Researcher: My target is a thioredoxin family protein from Actinotalea fermentans, possibly a single domain of it, and my binder is an antibody Fv.

Target: MGSDGRVVLYVRAGCHLCATGREVVAGVTEELGVPFNEVDIDVSPSTRSLFGELVPAVTVDGVLVDHWRIDPMRLRRALAGSA

Starting design: VH: QVQLQESGPGLVAPSQSLSITCTVSGFSLTFYFVNWVRQPPGKGLEWLGMILAFGNTDYNSALKSRLSISKDNSKSQVFLKMNSLHTDDTARYYCARENESRVFYWGQGTTVTVSS VL: DIVLTQSPASLSASVGETVTITCRASGNIDIYLAWYQQKQGKSPQLLVYYASNLADGVPSRFSGSGSGTQYSLKINSLQPDDFGSYYCQHPSSPYTFGGGTKLEIK

The predicted pose of the binder on its target:
């Protein structure tokens, strides 16, 4: 089935692009049959420091794939091209 | 004001390496992705690769074995290196900042001629 | 990898004419297509993003359209400043460009 923990979406309360980013990530991951985790960056000082200027941001296997206006094609390619 | 300026060697001999520096201003390399594109004389645009905000890279698969992209955030510089040059590598080389809609804001480009 | 096929490769037209340039993708790109104009000796400049949205400062005589695999750039009432080369681009990695269309004054 899907891979646990490969895809992480980083968000923040009050982030006006985050709802759209979540819709993109949820759509792509559902299409490909993999799960994603959503992380509120404000629960950890280290996560806030890394992503505070980049929300929404999506990583695959810890590697930043896209941020702000997340491109579904880029995310699909990151998930399909990881061999 | 966003600016990108490429600086390269102009003339390089075949089999040598090409190094081009893209110096940027008006935006931070910690937030924006930078792409490299080349254009041979009288021909179209060919994407070479990119460096993302966290420093990870992606390359044109046909050229990947010869390309290396890196950056220095503190100097506002992105670097392109290409090994094992051929005369077919003669082109104008551009760096470009990717915006939120994944479209490019281009530098002026620098011409590199590969010839003996 | 997506391949973009642009047509025509070259086009001659007179000031005041309307022209259409096409870009066909080898697979569905869901409106993720941009158009650039490049004048001789200059860097490319953005005209259209997301298939149909005009970039800031672009005259309304330019319009983009299309979906799926078929896309077009239309230029109404050609002006002298419109002559040059036009490229379509799919702006997702790997980034691909069409082969270009050279638009010349007749």
């Amino acid at each position: 089935m899907g891979s646990d923990g490969r895809v992480v979406l980083y968000v923040r309360a009050g982030c006006h692009l985050c709802a759209t980013g979540r819709e993109v990530v949820a759509g792509v991951t559902e299409e490909l049959g993999v799960p994603f985790n959503e992380v509120d960056i404000d629960v950890s000082p280290s996560t806030r420091s890394l992503f505070g200027e980049l929300v929404p941001a999506v990583t695959v296997d810890g590697v930043l794939v896209d941020h702000w206006r997340i491109d579904p094609m880029r995310l699909r390619r990151a998930l399909a091209g990881s061999a | 004001q966003v600016q990108l300026q490429e600086s390269g060697p102009g003339l390089v001999a075949p089999s040598q390496s090409l190094s081009i520096t893209c110096t940027v201003s008006g935006f931070s390399l910690t937030f924006y992705f930078v792409n490299w594109v080349r254009q041979p004389p009288g021909k179209g645009l060919e994407w070479l690769g990119m460096i993302l905000a966290f420093g990870n890279t992606d390359y044109n698969s046909a050229l990947k074995s010869r390309l290396s992209i890196s950056k220095d955030n503190s100097k506002s510089q992105v670097f392109l290196k290409m090994n094992s040059l051929h005369t077919d590598d003669t082109a104008r080389y551009y760096c470009a900042r990717e915006n939120e809609s994944r479209v490019f804001y281009w530098g002026q480009g620098t011409t590199v001629t590969v010839s003996s | 990898d997506i391949v973009l096929t642009q047509s025509p490769a070259s086009l001659s037209a007179s000031v005041g004419e309307t022209v259409t340039i096409t870009c066909r993708a080898s697979g569905n790109i869901d409106i993720y297509l941009a158009w650039y104009q490049q004048k001789q000796g200059k860097s490319p400049q953005l005209l259209v993003y997301y298939a149909s949205n005009l970039a800031d400062g672009v005259p309304s005589r330019f319009s983009g359209s299309g979906s799926g695999t078929q896309y077009s750039l239309k230029i109404n009432s050609l002006q002298p400043d419109d002559f040059g080369s036009y490229y379509c681009q799919h702006p997702s990695s790997p980034y691909t460009f069409g082969g270009g269309t050279k638009l010349e004054i007749k």

How does this design sit on the target?

Modeller: It has no reliably predicted position. All structures and binding effects here are computed, not measured. Numbering runs sequentially along each chain, without an antibody scheme. Binder residues are marked VH or VL, and the reference is the best design so far.

Researcher: Does aspartate in place of VH Glu98 push affinity up or down?

Modeller: Down, by prediction. This CDR-H3 mutation keeps the charge but shortens the side chain. Neither version settles on the target, so contacts cannot explain it.

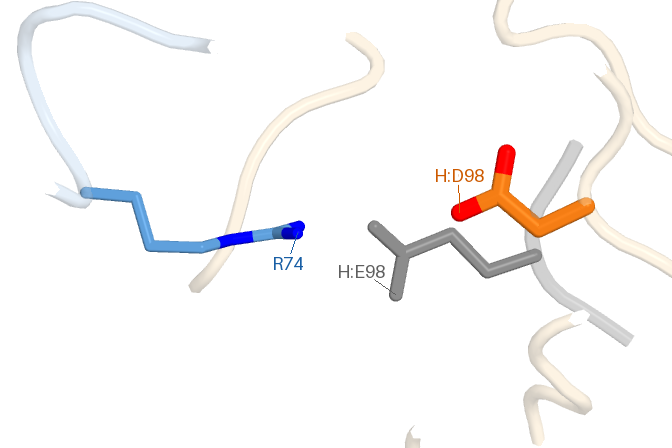
Aspartate in place of VH Glu98 beside target Arg74, with the old side chain gray, the new one orange and the target blue. The close-ups each come from a single predicted structure, whose polar contacts are dashed; some don't hold up in repeat predictions, and the text doesn't count them.

Researcher: Would the mutant with leucine in place of VH Phe33 bind better or worse?

Modeller: Worse than the reference, in the model. CDR-H1 loses an aromatic ring, but the placement remains uncertain, leaving the cause open.

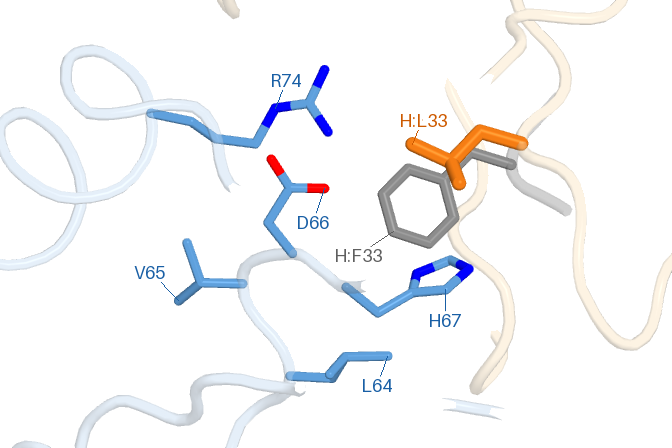
Leucine in place of VH Phe33, with target Asp66, His67 and Arg74.

Researcher: Should I prioritize glycine in place of VL Tyr50 with arginine in place of VL Ser92?

Modeller: No, predicted binding falls. CDR-L2 loses a ring and CDR-L3 gains a positive charge. There is still no dependable pose to interpret.

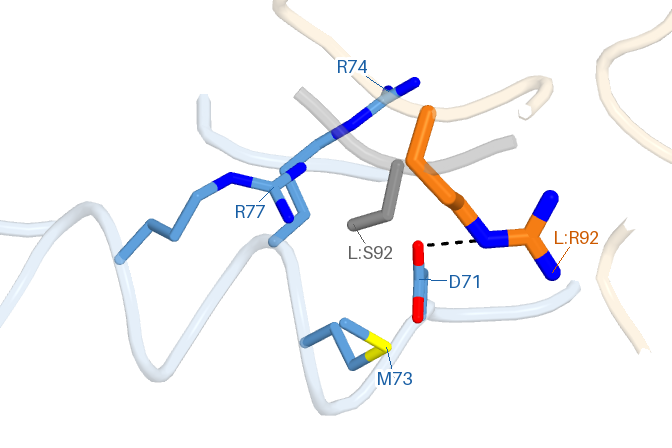
Arginine in place of VL Ser92, with target Asp71, Met73, Arg74 and Arg77.

Researcher: Which way does affinity move with proline in place of VH Ala53 and threonine in place of VL Pro91?

Modeller: Up, the prediction says, and this mutant becomes the reference. A defined pose appears, with VH Pro53 in CDR-H2 resting on the target's strand residue Leu64, and VL Thr91 in CDR-L3 grazing target Asp71. Adding a proline may stiffen one loop while removing one frees the other, but their contributions cannot be separated.

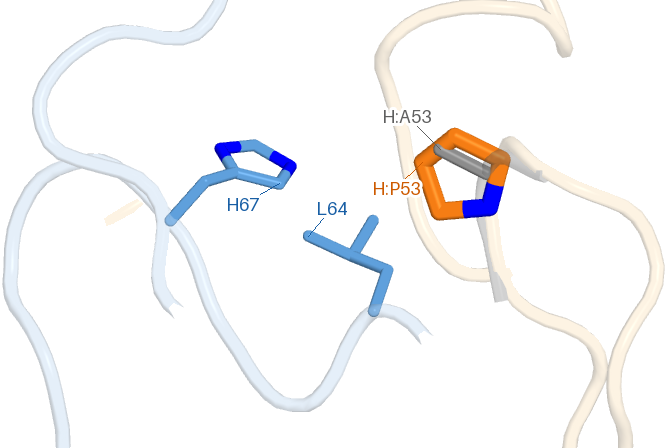
Proline in place of VH Ala53, with target Leu64 and His67.

Researcher: Is binding better or worse with tryptophan in place of VH Met50, methionine in place of VH Phe54 and methionine in place of VH Asn56?

Modeller: Far worse, as modelled, and the pose becomes unreliable. In the reference's CDR-H2, Met50 brushes target Arg74, and Phe54 lies against target Phe51, Leu54 and Leu64. VH Asn56 touches target Val63 and hydrogen-bonds to the Leu64 backbone. Losing the ring or the bonding amide could be responsible, as could crowding by tryptophan.

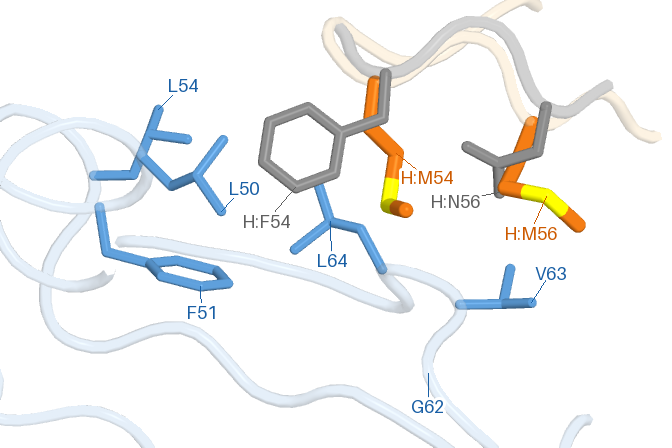
Methionines in place of VH Phe54 and Asn56, laid onto the earlier design's pose, with target Phe51, Leu54, Val63 and Leu64.

Researcher: Does asparagine in place of VH Phe31 deserve priority?

Modeller: Yes, predicted binding rises, so we carry it forward. The phenylalanine, in CDR-H1, lies against target Glu53 and Trp68. Asparagine hydrogen-bonds to Glu53, packs against target Leu54 and Trp68, and preserves the backbone hydrogen bond to target His67. An amide probably suits the neighbouring carboxylate better than a nonpolar ring does.

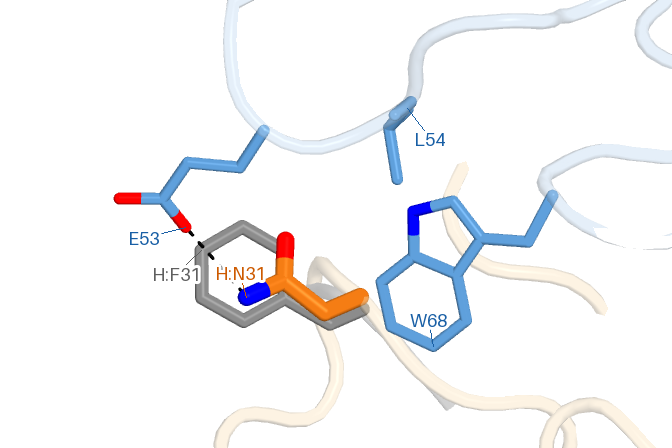
Asparagine in place of VH Phe31, with target Glu53, Leu54 and Trp68.

Researcher: What is your opinion of tyrosine in place of VH Phe33, aspartate in place of VH Glu100 and valine in place of VL Ser93?

Modeller: Computed affinity goes down, so the reference stays. VH Tyr33 keeps the ring's packing on target Asp66, His67 and Arg74, adding hydrogen bonds to Asp66 and His67. VH Asp100 still touches target Trp68 and Arg69, and gains a salt bridge to the latter. VL Val93 trades serine's hydrogen bond to Arg74 for packing against target Arg74 and Arg77. The contacts do not explain the decline, though new polar bonds need not repay the cost of shedding water.

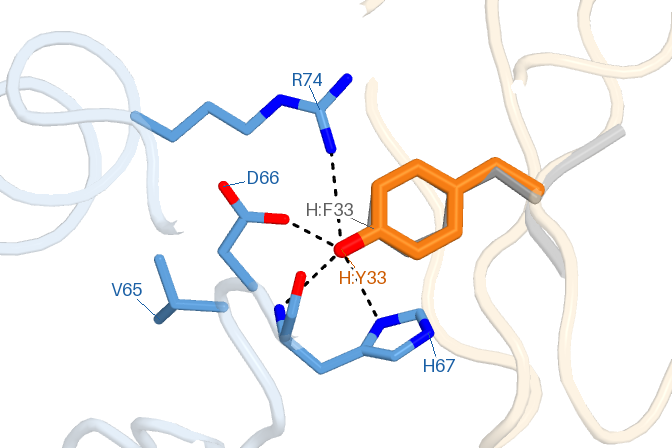
Tyrosine in place of VH Phe33, with target Asp66, His67 and Arg74.

Researcher: Would arginine in place of VH Glu100 bind better or worse than the reference?

Modeller: Far worse, by prediction, with no trustworthy pose left. The CDR-H3 glutamate sits against target Trp68 and Arg69. Reversing its charge puts a longer, positive side chain beside that arginine, so repulsion or crowding is plausible.

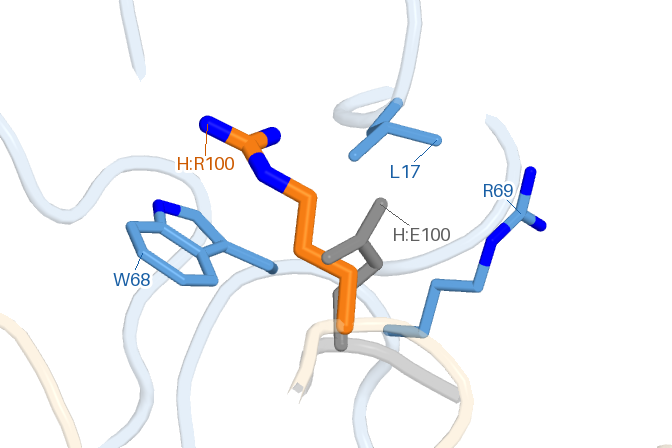
Arginine in place of VH Glu100, with target Trp68 and Arg69.

Researcher: Should I prioritize threonine in place of VH Arg102 with glycine in place of VL Ser93?

Modeller: No, modelled binding falls sharply and the placement turns uncertain. VH Arg102, in CDR-H3, forms a salt bridge with target Asp66 despite lying near the positive Arg74, to which VL Ser93 hydrogen-bonds. Neither replacement can make those side-chain bonds, and either loss might matter.

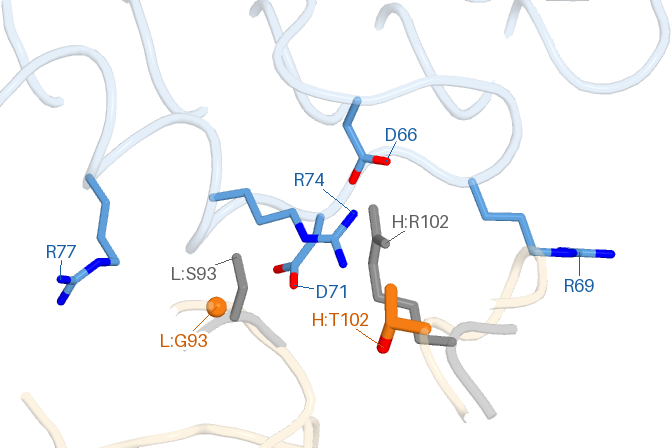
Threonine in place of VH Arg102 and glycine in place of VL Ser93, with target Asp66, Asp71 and Arg74.

Researcher: Does affinity go up or down with threonine in place of VH Asn99, threonine in place of VH Ser101 and leucine in place of VL Pro94?

Modeller: Up, in the prediction, making this the reference. Neither CDR-H3 position has a lasting target contact before or after, and VL Leu94 packs against target Arg77 as the proline does. The changes appear elsewhere: VH Pro53 reaches target His67, and VH Asp58 gains a salt bridge to target Arg74. VL Ser93 gives up its hydrogen bond to Arg74 and gains one from its backbone to target Asp71. The loops may be settling differently, but no single mutation can take the credit.

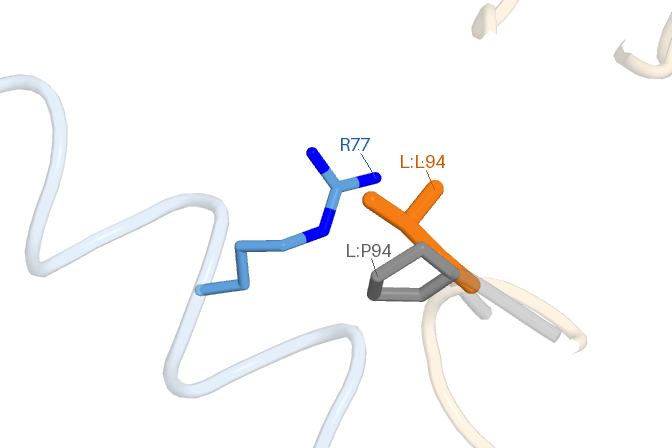
Leucine in place of VL Pro94, with target Arg77.

Researcher: How does a mutant bind with lysine in place of VH Asn31, glutamate in place of VH Asp58 and glycine in place of VH Arg102?

Modeller: Far worse than the reference, as computed, and it cannot be placed reliably. All three original residues make polar bonds: Asn31 to target Glu53, Asp58 to target Arg74 and Arg77, and Arg102 to target Asp66 and the Arg69 backbone. Lysine and glutamate offer suitable charges but may be too long. Both mutants lacking VH Arg102 fare badly, which suggests it matters without isolating it.

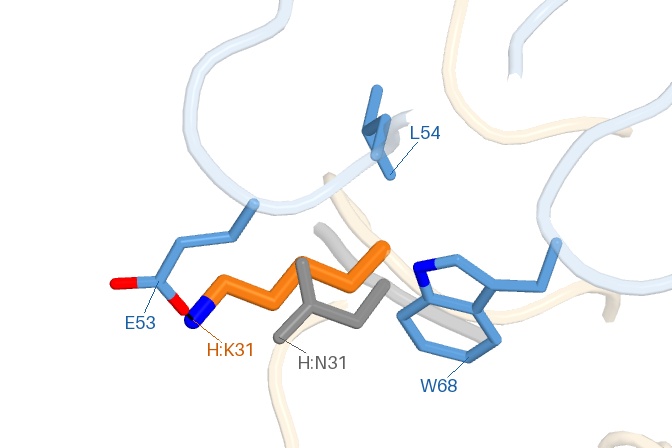
Lysine in place of VH Asn31, with target Glu53, Leu54 and Trp68.

Researcher: Is phenylalanine in place of VH Pro53 worth prioritizing?

Modeller: No, predicted binding drops steeply, and the defined pose goes too. Proline fits against target Leu64 and His67. Phenylalanine may be too bulky there and, like the original alanine, lacks proline's backbone constraint.

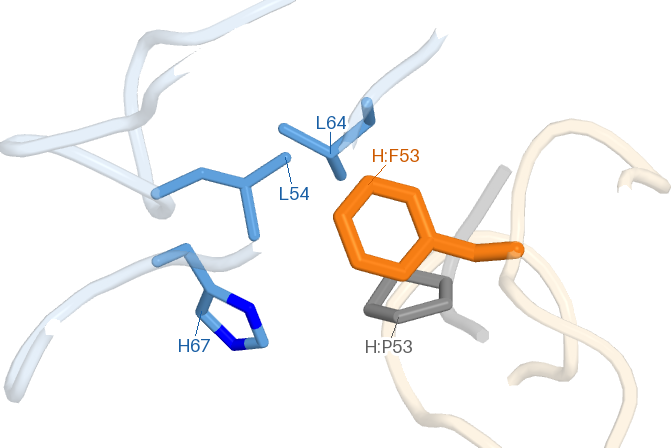
Phenylalanine in place of VH Pro53, with target Leu54, Leu64 and His67.

Researcher: Which way does glycine in place of VL Ser93, by itself, push affinity?

Modeller: Up, by prediction, and it joins the reference. In the outgoing reference, the serine hydrogen-bonds to target Arg77, touches Met73 and bonds through its backbone to Asp71 and Arg74. Glycine retains only the Asp71 bond. VL His90 also leaves target Met73, while VH Leu52 comes to rest on Arg74. Glycine may let CDR-L3 relax, though the contacts alone do not explain the gain. This also points toward the VH Arg102 mutation as the problem in the earlier pair, although the background differs.

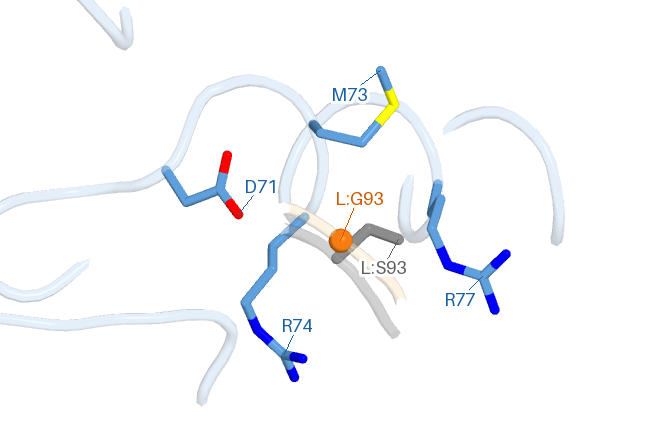
Glycine in place of VL Ser93, with target Asp71, Met73, Arg74 and Arg77.

Researcher: Is binding better or worse with glutamine in place of VH Leu52, leucine in place of VH Asn56 and arginine in place of VH Glu100?

Modeller: Far worse, in the model, with no dependable pose. In the reference, VH Leu52 packs against target Arg74, VH Asn56 bonds to the target's Leu64 backbone, and VH Glu100 only skims target Trp68 and Arg69. A leucine side chain cannot supply that hydrogen bond, and the arginine is already unfavorable alone, so several causes are possible.

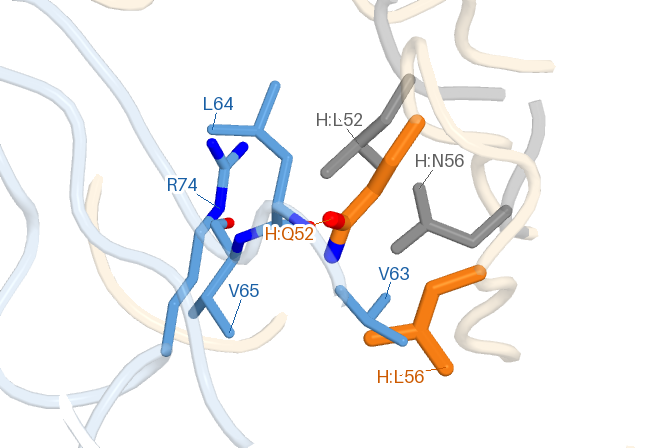
Glutamine in place of VH Leu52 and leucine in place of VH Asn56, with target Val63, Leu64 and Arg74.

Researcher: Should I prioritize glutamine in place of VH Leu52 with glutamine in place of VL Tyr32?

Modeller: No, predicted binding falls a long way. VH Gln52 leaves target Arg74 to pack against Leu64 and bond to its backbone, while VH Asn56 loses its own bond there. In CDR-L1, VL Gln32 loses the tyrosine's light touch on target Pro72. Around Arg74, VH Met50 gains packing, VH Glu98 takes over the salt bridge from VH Asp58, and VH Arg102 brings a like charge close. This reshuffling may be costly, but neither mutation is tested alone.

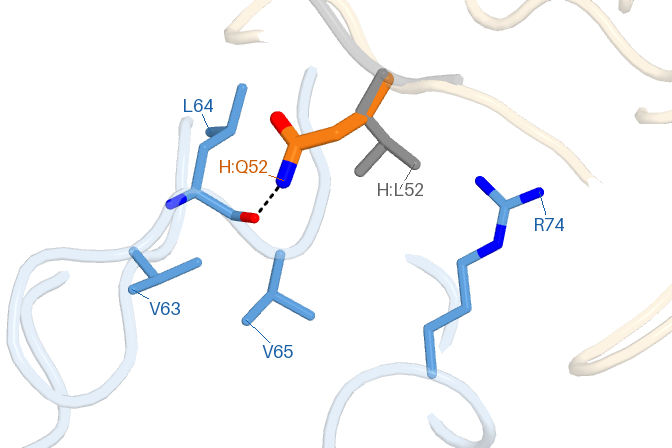
Glutamine in place of VH Leu52, with target Val63, Leu64 and Arg74.

Researcher: Which design is best overall?

Modeller: The one carrying VH Asn31, Pro53, Thr99 and Thr101 with VL Thr91, Gly93 and Leu94. It is predicted to bind far better than the start, with a confidently modelled interface.

Final design: VH: QVQLQESGPGLVAPSQSLSITCTVSGFSLTNYFVNWVRQPPGKGLEWLGMILPFGNTDYNSALKSRLSISKDNSKSQVFLKMNSLHTDDTARYYCARETETRVFYWGQGTTVTVSS VL: DIVLTQSPASLSASVGETVTITCRASGNIDIYLAWYQQKQGKSPQLLVYYASNLADGVPSRFSGSGSGTQYSLKINSLQPDDFGSYYCQHTSGLYTFGGGTKLEIK

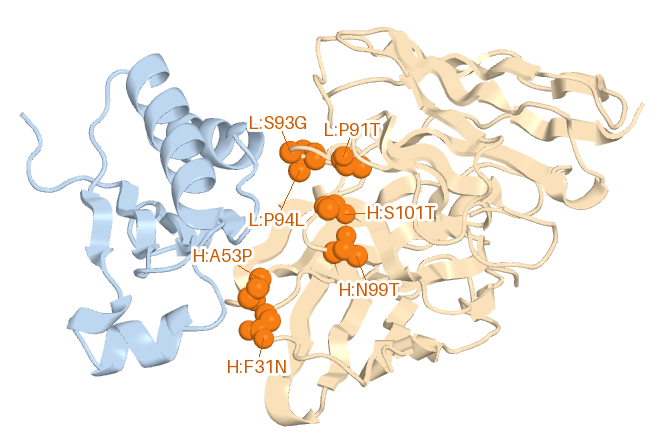
The whole final complex, with the target pale blue, the binder pale orange and side chains that differ from the start as orange spheres.

Researcher: What does this target want from a binder?

Modeller: The predictions favor nonpolar rings on its hydrophobic patch: VH Phe54 against target Leu50, Phe51, Leu54 and Leu64, and compact VH Pro53 against Leu64 and His67. Nearby, they favor small amides, with VH Asn31 bonding to target Glu53 and VH Asn56 to the Leu64 backbone. VH Tyr32 covers target Trp68, while VH Phe33 and Leu52 pack against Arg74.

Charges pair up, VH Asp58 with target Arg74 and Arg77, and VH Arg102 with target Asp66. In CDR-L3, VL Ser92 and the backbone of Gly93 bond to target Asp71, and VL Leu94 lies against Arg77. Many of these roles rest on contacts or grouped mutations only.

Single mutations argue most clearly against a large aromatic at VH 53 or arginine at VH 100, and favor asparagine over phenylalanine at VH 31 and glycine over serine at VL 93. Avoid adding contacts for their own sake, since more bonds do not always mean better predicted binding.